Changing a minibinder against a Lactobacillaceae diphosphokinase

The target is 2-amino-4-hydroxy-6-hydroxymethyldihydropteridine diphosphokinase from Lactobacillaceae.

Target sequence: MHTAYLSIGANMGNKLANLQQAIAELQQNDQINILKVSKYYQTAPVGGVVQDDFLNGALKLETSLTPQALLAVIHSIEKAGHRVRKVHWGPRTIDLDIIFFDQQTIATQSLTIPHPEAFNRRFVLVPLLDVLAEDEPYYDQVTQALAALGESQRLEEFNGV

Starting minibinder sequence: SWKRRYFEEFEELLEEMEEVFAEKGQENVFEAFIEMLLEEESEEDFEEVFEAMVEMYEMLKAQ

This is the structural model for those sequences.
Amino acid sequence: MHTAYLSIGANMGNKLANLQQAIAELQQNDQINILKVSKYYQTAPVGGVVQDDFLNGALKLETSLTPQALLAVIHSIEKAGHRVRKVHWGPRTIDLDIIFFDQQTIATQSLTIPHPEAFNRRFVLVPLLDVLAEDEPYYDQVTQALAALGESQRLEEFNGV
Amino acid sequence: SWKRRYFEEFEELLEEMEEVFAEKGQENVFEAFIEMLLEEESEEDFEEVFEAMVEMYEMLKAQ
């Protein structure tokens, strides 16, 4: 059994419904058990203007899958969302990324864990804190990366409406 | 190329894996594995993905 942390994002259509569908599809896999789901976040307005159209969250899950098999499941879910909207057209309705997989370091052409851009992205790090306890691996690294970002990329909680 | 020989050498296994993935409602995951294999340019990394696919096949088969 492995512990993995995913970043999830949606920027098309009903964003909340798209994130909830992706979570449901992950949970349909018998080798995956979702342990925690973060709050959802969006970019804070600047001068009352919303700056970006993504809704972001994070998941903590338990799995018997290898990192590469989990990636294959993720890819299948991302493609399924595309087909529901249209066949072979348009951008994806959801993005799923593996951020951490146990304390493993993986560096292949198709898979890098920890995710190489995670520590530079507040929209990844803020939701991750909802699903990391203070005594878990990576908690300190996430909090240190957030401190290094300062006030850039400010987020606010999404309230469901 | 070394990929072509790999797919030819393991053709019967790949066909059986496809059937088992499909029987368990996981055909899209099998397709995702094949795409990952086709994208790998390193034989070592390719073998890691292939081994992961075989490992998942064995788990599905044992269900």
């Amino acid at each position: 059994m492995h512990t993995a942390y995913l970043s999830i994002g949606a920027n098309m259509g009903n964003k909340l419904a798209n994130l909830q569908q992706a979570i449901a599809e992950l949970q349909q896999n018998d080798q995956i058990n979702i342990l925690k789901v973060s709050k959802y976040y969006q970019t804070a307005p600047v001068g009352g203007v919303v700056q970006d159209d993504f809704l972001n969250g994070a998941l903590k899950l338990e799995t018997s899958l290898t990192p590469q098999a989990l990636l294959a499941v993720i890819h299948s879910i991302e493609k399924a969302g595309h087909r529901v909207r249209k066949v072979h057209w348009g951008p994806r309705t959801i993005d799923l990324d593996i951020i951490f997989f146990d304390q493993q370091t993986i560096a292949t052409q198709s898979l890098t864990i920890p995710h190489p851009e995670a520590f530079n992205r507040r929209f990844v790090l803020v939701p991750l804190l909802d699903v990391l306890a203070e005594d878990e691996p990576y908690y300190d690294q996430v909090t240190q990366a957030l401190a290094a970002l300062g006030e850039s990329q400010r987020l606010e909680e999404f309230n469901g409406v | 190329s070394w990929k072509r020989r790999y797919f030819e050498e393991f053709e019967e296994l790949l066909e059986e894996m496809e059937e088992v993935f499909a029987e368990k409602g996981q055909e899209n995951v099998f397709e995702a594995f094949i795409e990952m294999l086709l994208e790998e340019e390193s034989e070592e990394d390719f073998e890691e993905v292939f081994e992961a696919m075989v490992e998942m096949y064995e788990m599905l088969k044992a269900q």

Every structure and binding outcome described here is computed, not measured.

What is the predicted binding outcome of changing the binder with E18K and A32N together? An improvement. In helix 2, A32 only rests against target A72. Asparagine keeps that contact and adds hydrogen bonds to the target's A72 backbone and K79. Binder E40 also gains hydrogen bonds to target T108 and Q109, binder E39 loses its bond to Q109, and binder M36 trades target A72 and H75 for S110. Position 18, in helix 1, has no steady target contact either way, so N32 seems the likelier contributor. Both changes are carried forward.

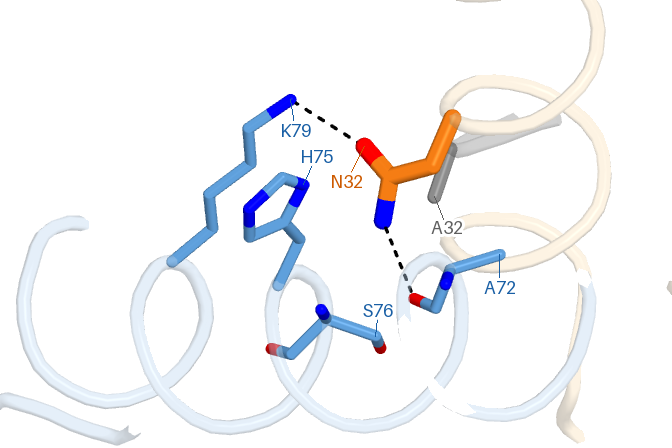
Binder change A32N is shown with the old side chain gray, the new one orange, and target A72, H75, S76 and K79 blue. In every panel, a dashed line is a polar contact in that particular model; the text follows the consensus of the predictions, so the two can differ.

Is the V29M candidate worth synthesizing if the goal is tighter binding? No, it is predicted to bind far worse. V29, in binder helix 2, sits against the hydrophobic target residues A72 and V73. With methionine, the binder cannot be placed reliably on the target. The longer, more flexible side chain may fit poorly where compact valine sits. V29 stays.

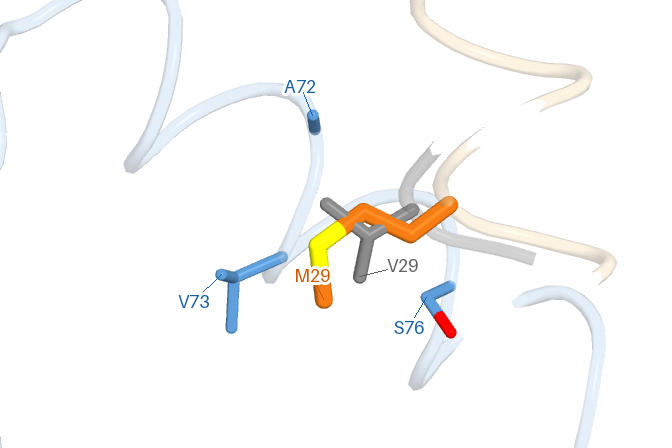
Binder change V29M is shown beside target A72, V73 and S76.

How does M59Q fare against the target compared with the best design so far? It fares worse in the prediction. M59, in binder helix 3, lies against target S64, while the glutamine candidate has no dependable modelled position. A polar amide may be a poor substitute for methionine's nonpolar packing. The change is dropped.

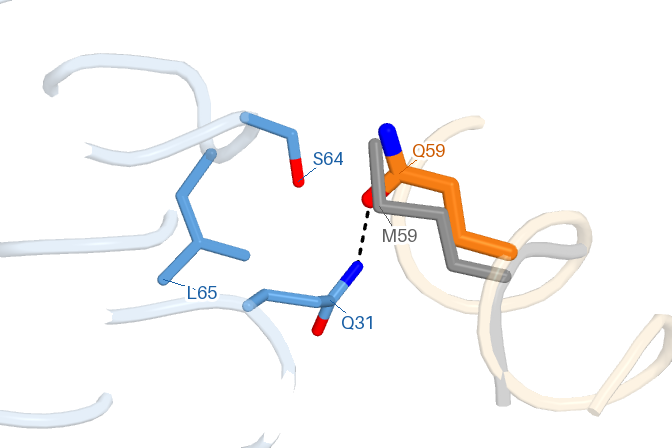
Binder change M59Q is shown near target Q31, S64 and L65.

What does Y6K do to predicted binding? It improves it. Neither the aromatic tyrosine nor the positively charged lysine at this position in binder helix 1 makes steady contact with the target, so the contacts do not explain the gain. K6 is carried forward.

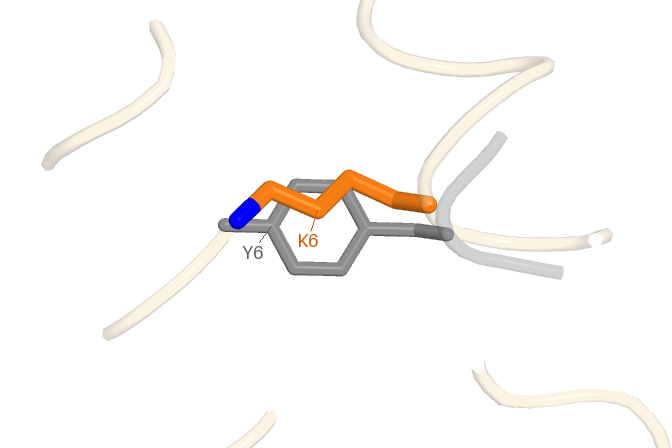
Binder change Y6K is shown with no target residue close enough to draw.

Is a candidate with E48H and A52T worth making for tighter binding? No, its computed binding is far worse. Both positions lie in binder helix 3, where E48 only grazes target Q68 and A52 nestles against target T66 and Q68. The new complex is too uncertain to interpret. Branched threonine may crowd a space that suits alanine, but the two changes cannot be judged separately. Neither is kept.

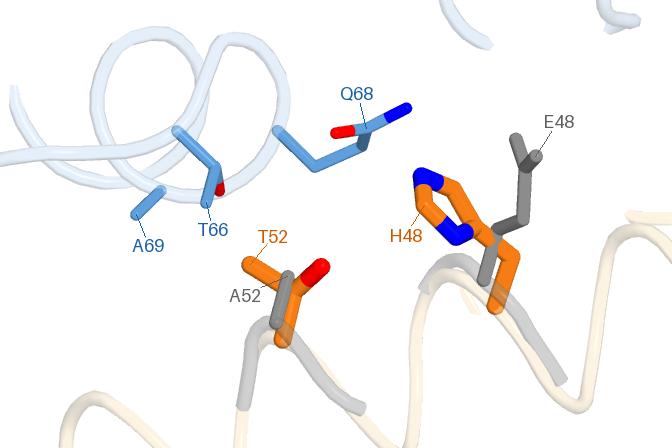
Binder changes E48H and A52T are shown with target T66, Q68 and A69.

How do V29S and Q63H together compare with the best design so far? They are predicted to fare far worse. Binder V29 covers target A72 and V73, whereas Q63, at the binder's tail, only brushes target D30 and Q31. The candidate has no reliable placement. Putting a small polar serine on a hydrophobic patch is a plausible cause, though Q63H may contribute. Both are dropped.

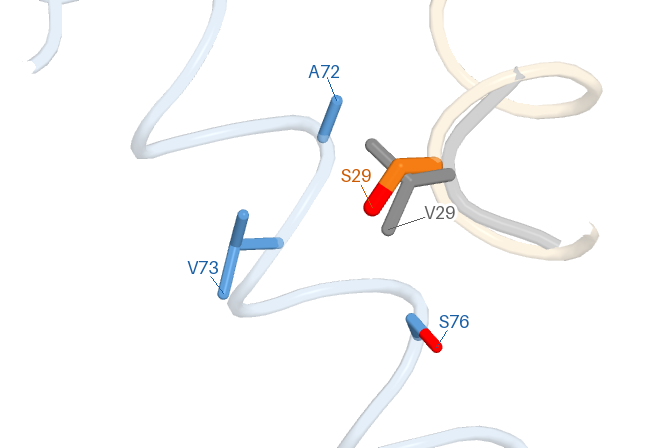
Binder change V29S is laid onto the earlier design's pose, beside target A72, V73 and S76.

What is the expected binding outcome of E39L with M56G? A large reduction. E39, in binder helix 2, lies against target Q109 and S110, and M56, in helix 3, meets target L65. No trustworthy arrangement emerges after the changes. Leucine may suit the polar loop poorly, while glycine removes a hydrophobic side chain and can loosen a helix. Either could be responsible, and neither is kept.

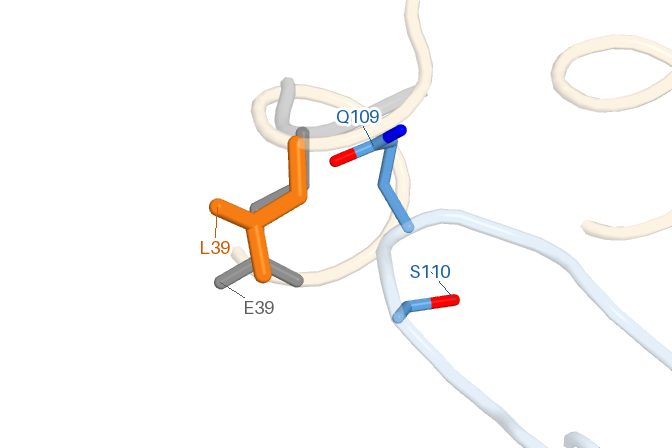
Binder change E39L is shown next to target Q109 and S110.

Would E41R be worth synthesizing to tighten binding? No, it is expected to bind worse. E41, in a binder loop, makes only marginal contact with target Q109, and arginine settles more fully against that residue. The contacts therefore do not explain the loss, although reversing the charge might play a part. E41 stays.

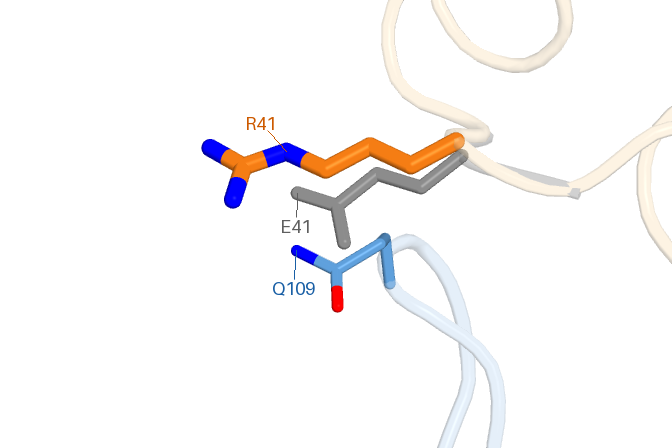
Binder change E41R is shown beside target Q109.

How does E40Y fare compared with the best design so far? Far worse, by prediction. From its loop, binder E40 hydrogen bonds to target T108 and S110 and to the backbone of Q109 and S110. With tyrosine, the binder's position becomes uncertain. A bulky ring with one hydroxyl probably cannot reproduce the network that a carboxylate forms. The change is dropped.

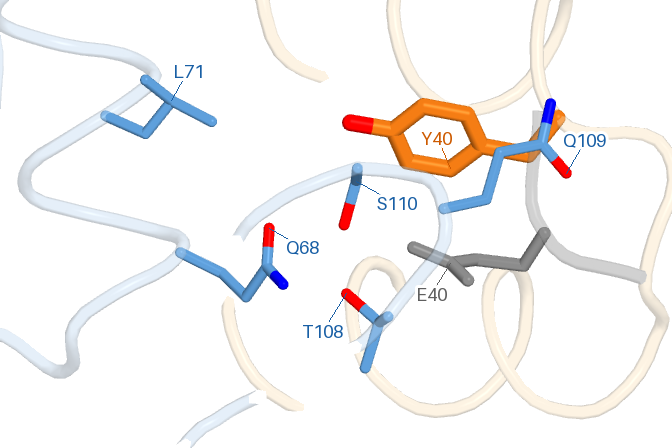
Binder change E40Y is shown with target Q68, L71, T108, Q109 and S110.

What is the predicted outcome of M59Q now that the binder carries K6? A reduction in binding. This time the contacts can be read: methionine's packing against target S64 gives way to a glutamine hydrogen bond with target Q31, and binder N32 gains contact with target H75. The new bond apparently does not make up for losing methionine, so M59 stays.

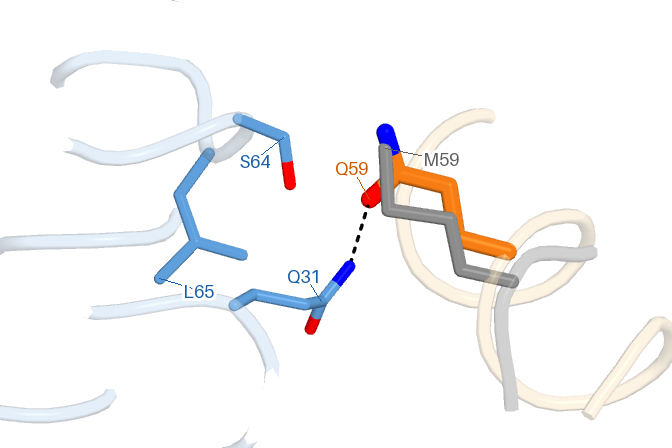
Binder change M59Q is shown among target Q31, S64 and L65.

Is E55D worth making if tighter binding is the aim? No, its modelled binding is worse. In binder helix 3, glutamate and the shorter aspartate both just skim target T66. Binder N32 gains contact with target H75, and binder M36 with target A72, so the contacts offer no clear reason for the decline. E55 is retained.

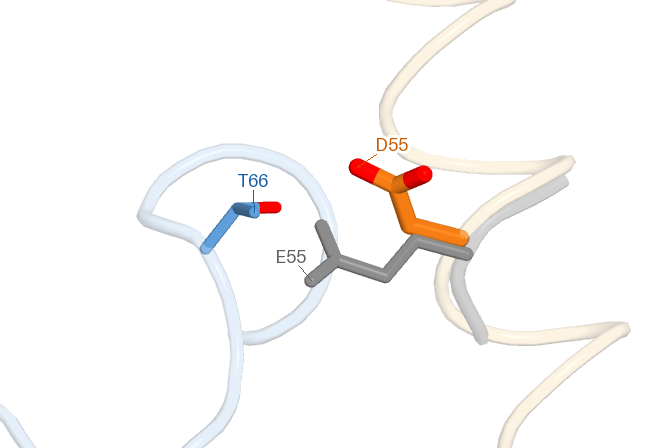
Binder change E55D is shown near target T66.

How does N28I fare against the target compared with the best design so far? It is predicted to fare far better. N28, in binder helix 2, hydrogen bonds to target R83 in the starting design, but by this stage it only grazes target S76. Isoleucine packs against S76, suggesting that a nonpolar side chain covers this part of the target helix better than an underused amide. I28 is carried forward.

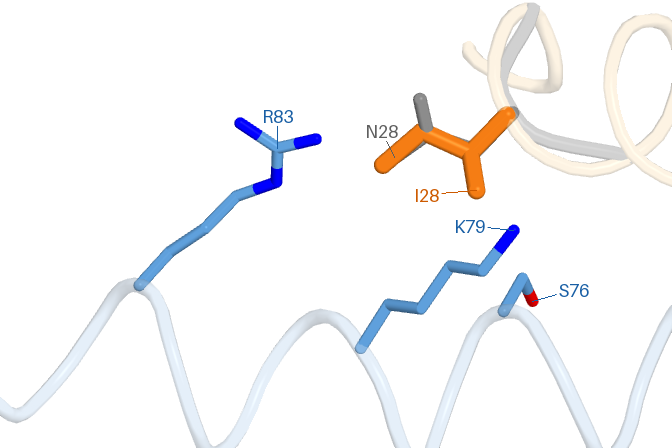
Binder change N28I is shown with target S76, K79 and R83.

What is the computed binding outcome of E40Y with I28 in place? A large reduction. Binder E40 still makes its hydrogen bonds to target T108, Q109 and S110, and the tyrosine candidate again cannot be placed with confidence. The gain at position 28 does not seem to make this polar anchor dispensable. E40 stays.

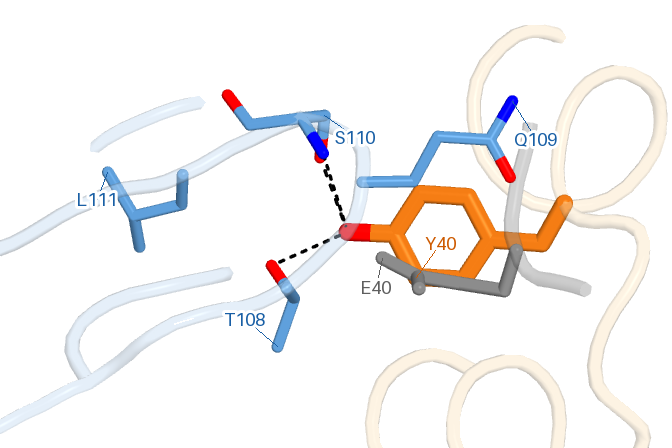
Binder change E40Y is shown beside target T108, Q109, S110 and L111.

Is N32A worth synthesizing for tighter binding? No, it is predicted to bind far worse. Alanine still touches target A72 but cannot make asparagine's hydrogen bonds to the A72 backbone and target K79. Other contacts shift too: binder E31 gains a salt bridge with target R83, for example, while binder M36, A52 and M59 lose target S110, T66 and S64, respectively. This reversal isolates position 32 and supports the inference that its amide matters. N32 is retained.

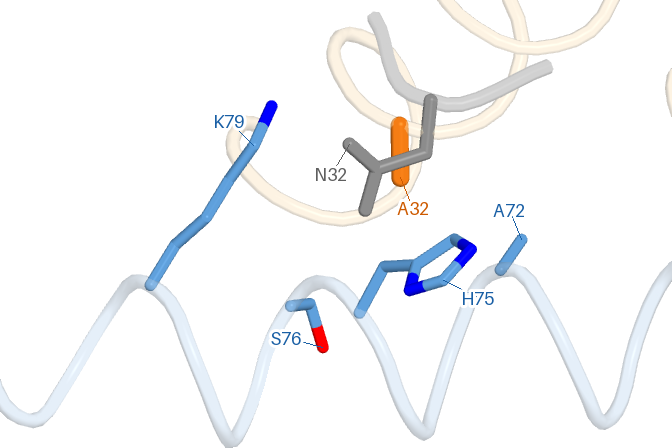
Binder change N32A is shown with target A72, H75, S76 and K79.

How does M36N combined with M59Q compare with the best design so far? It fares far worse in the prediction. M36, in binder helix 2, reaches target Q68, L71 and S110, and binder M59 rests on target S64. The candidate yields no dependable complex. Short, polar asparagine probably cannot fill the space between the target's helix and loop, but M59Q is unfavorable alone, so the loss cannot all be assigned to M36N. Both are dropped.

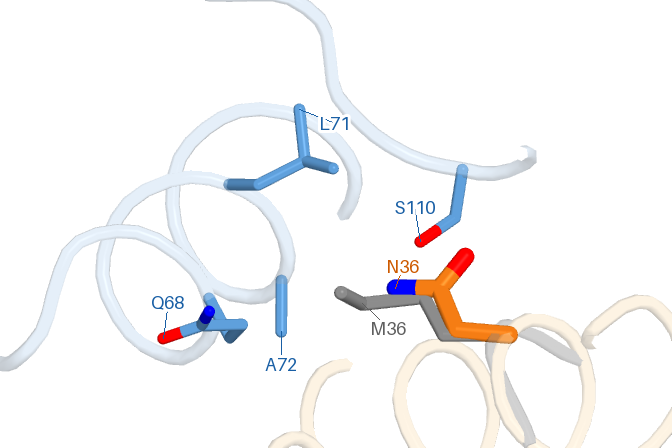
Binder change M36N is laid onto the earlier design's pose, near target Q68, L71, A72 and S110.

What is the predicted binding outcome of R4E with E48R? An improvement. Position 4, in binder helix 1, has no steady target contact before or after. In helix 3, E48 brushes target Q68, while R48 makes no lasting contact. Binder M59 also shifts from target S64 to Q31. These contacts do not readily explain the gain, and neither charge reversal is tested alone. Both are carried forward.

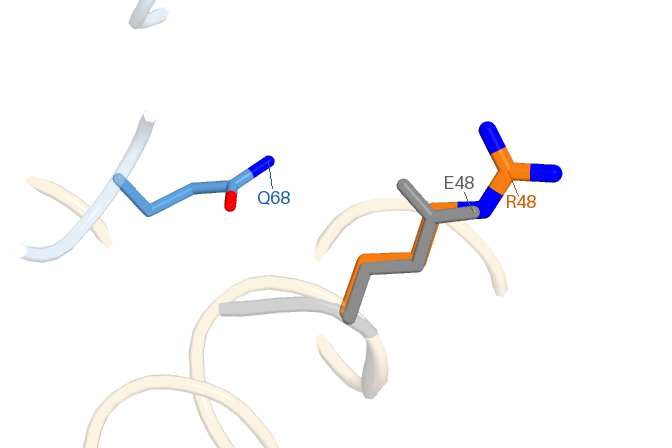
Binder change E48R is shown near target Q68.

Is a candidate with N32Y and M36D worth making for tighter binding? No, it is expected to bind far worse. Binder N32 hydrogen bonds to target A72 and K79, and binder M36 lies against target Q68, L71 and S110. With both replaced, the placement is unreliable. Tyrosine lacks the amide, and aspartate would bring a charge near hydrophobic L71, so either could hurt. Neither is kept.

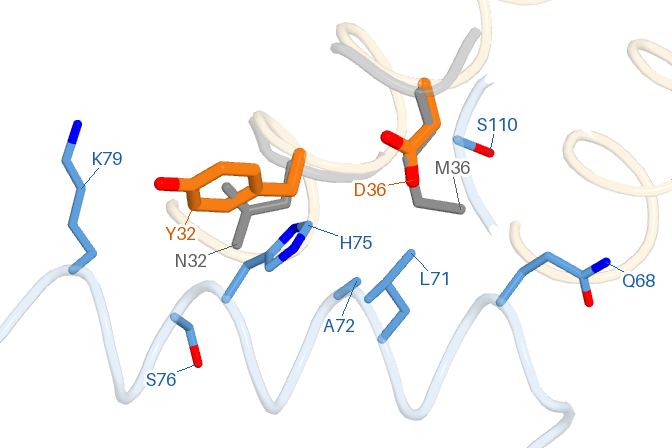
Binder changes N32Y and M36D are shown with target Q68, L71, A72, K79 and S110.

How does I28N fare compared with the best design so far? It is predicted to fare worse. Binder I28 now packs against target S76 and R83, whereas asparagine hardly reaches S76. This agrees with the earlier change in the opposite direction and again points to the value of nonpolar packing here. I28 stays.

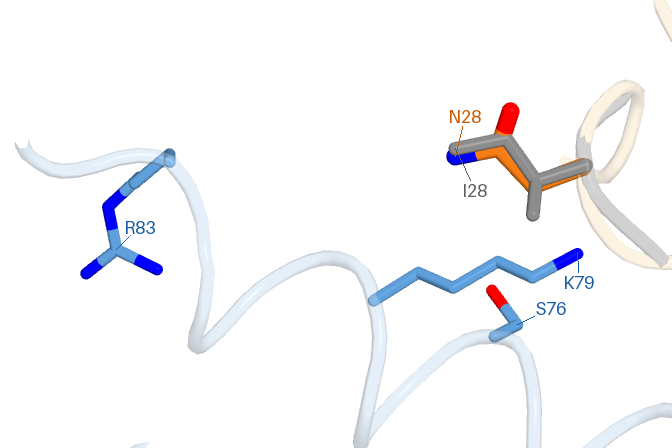
Binder change I28N is shown beside target S76, K79 and R83.

The best design overall carries R4E, Y6K, E18K, N28I, A32N and E48R. It is predicted to bind far better than the starting design, and its interface is modelled with confidence.

Final sequence: SWKERKFEEFEELLEEMKEVFAEKGQEIVFENFIEMLLEEESEEDFERVFEAMVEMYEMLKAQ

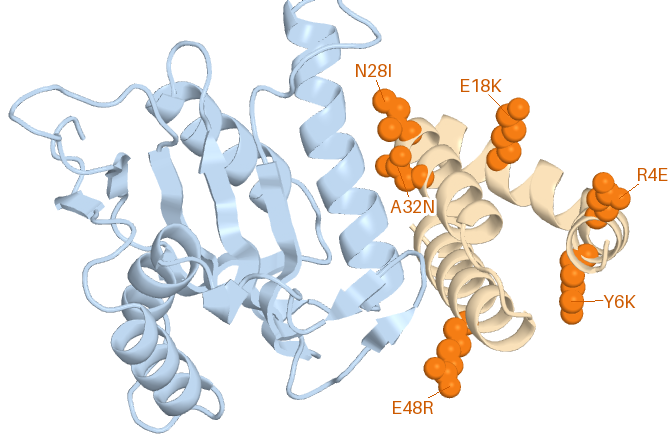
The whole final complex is shown with the target pale blue, the binder pale orange, and side chains that differ from the start as orange spheres.

Against this target, the predictions favor a binder whose helix 2 follows the target helix from Q68 to R83. On the binder, they favor isoleucine at 28 against target S76 and R83, compact valine at 29 against target A72 and V73, and asparagine at 32 for hydrogen bonds to target A72 and K79. Methionine at 36 appears to suit target Q68, L71 and S110, though it is only replaced alongside other changes. Binder F33 adds packing on target Q68, A69 and A72, and binder E35 forms a salt bridge with target K79, but neither is tested.

Beyond that helix, the predictions favor binder glutamate at 40 for hydrogen bonds to target T108 through S110, methionine at 59 and, less certainly, a small side chain at 52. They argue against methionine at 29, alanine at 32, tyrosine at 40, arginine at 41, aspartate at 55, and the polar amides tried at 28 and 59. Added contact alone does not ensure better predicted binding, and positions away from the interface, such as 6, can matter too.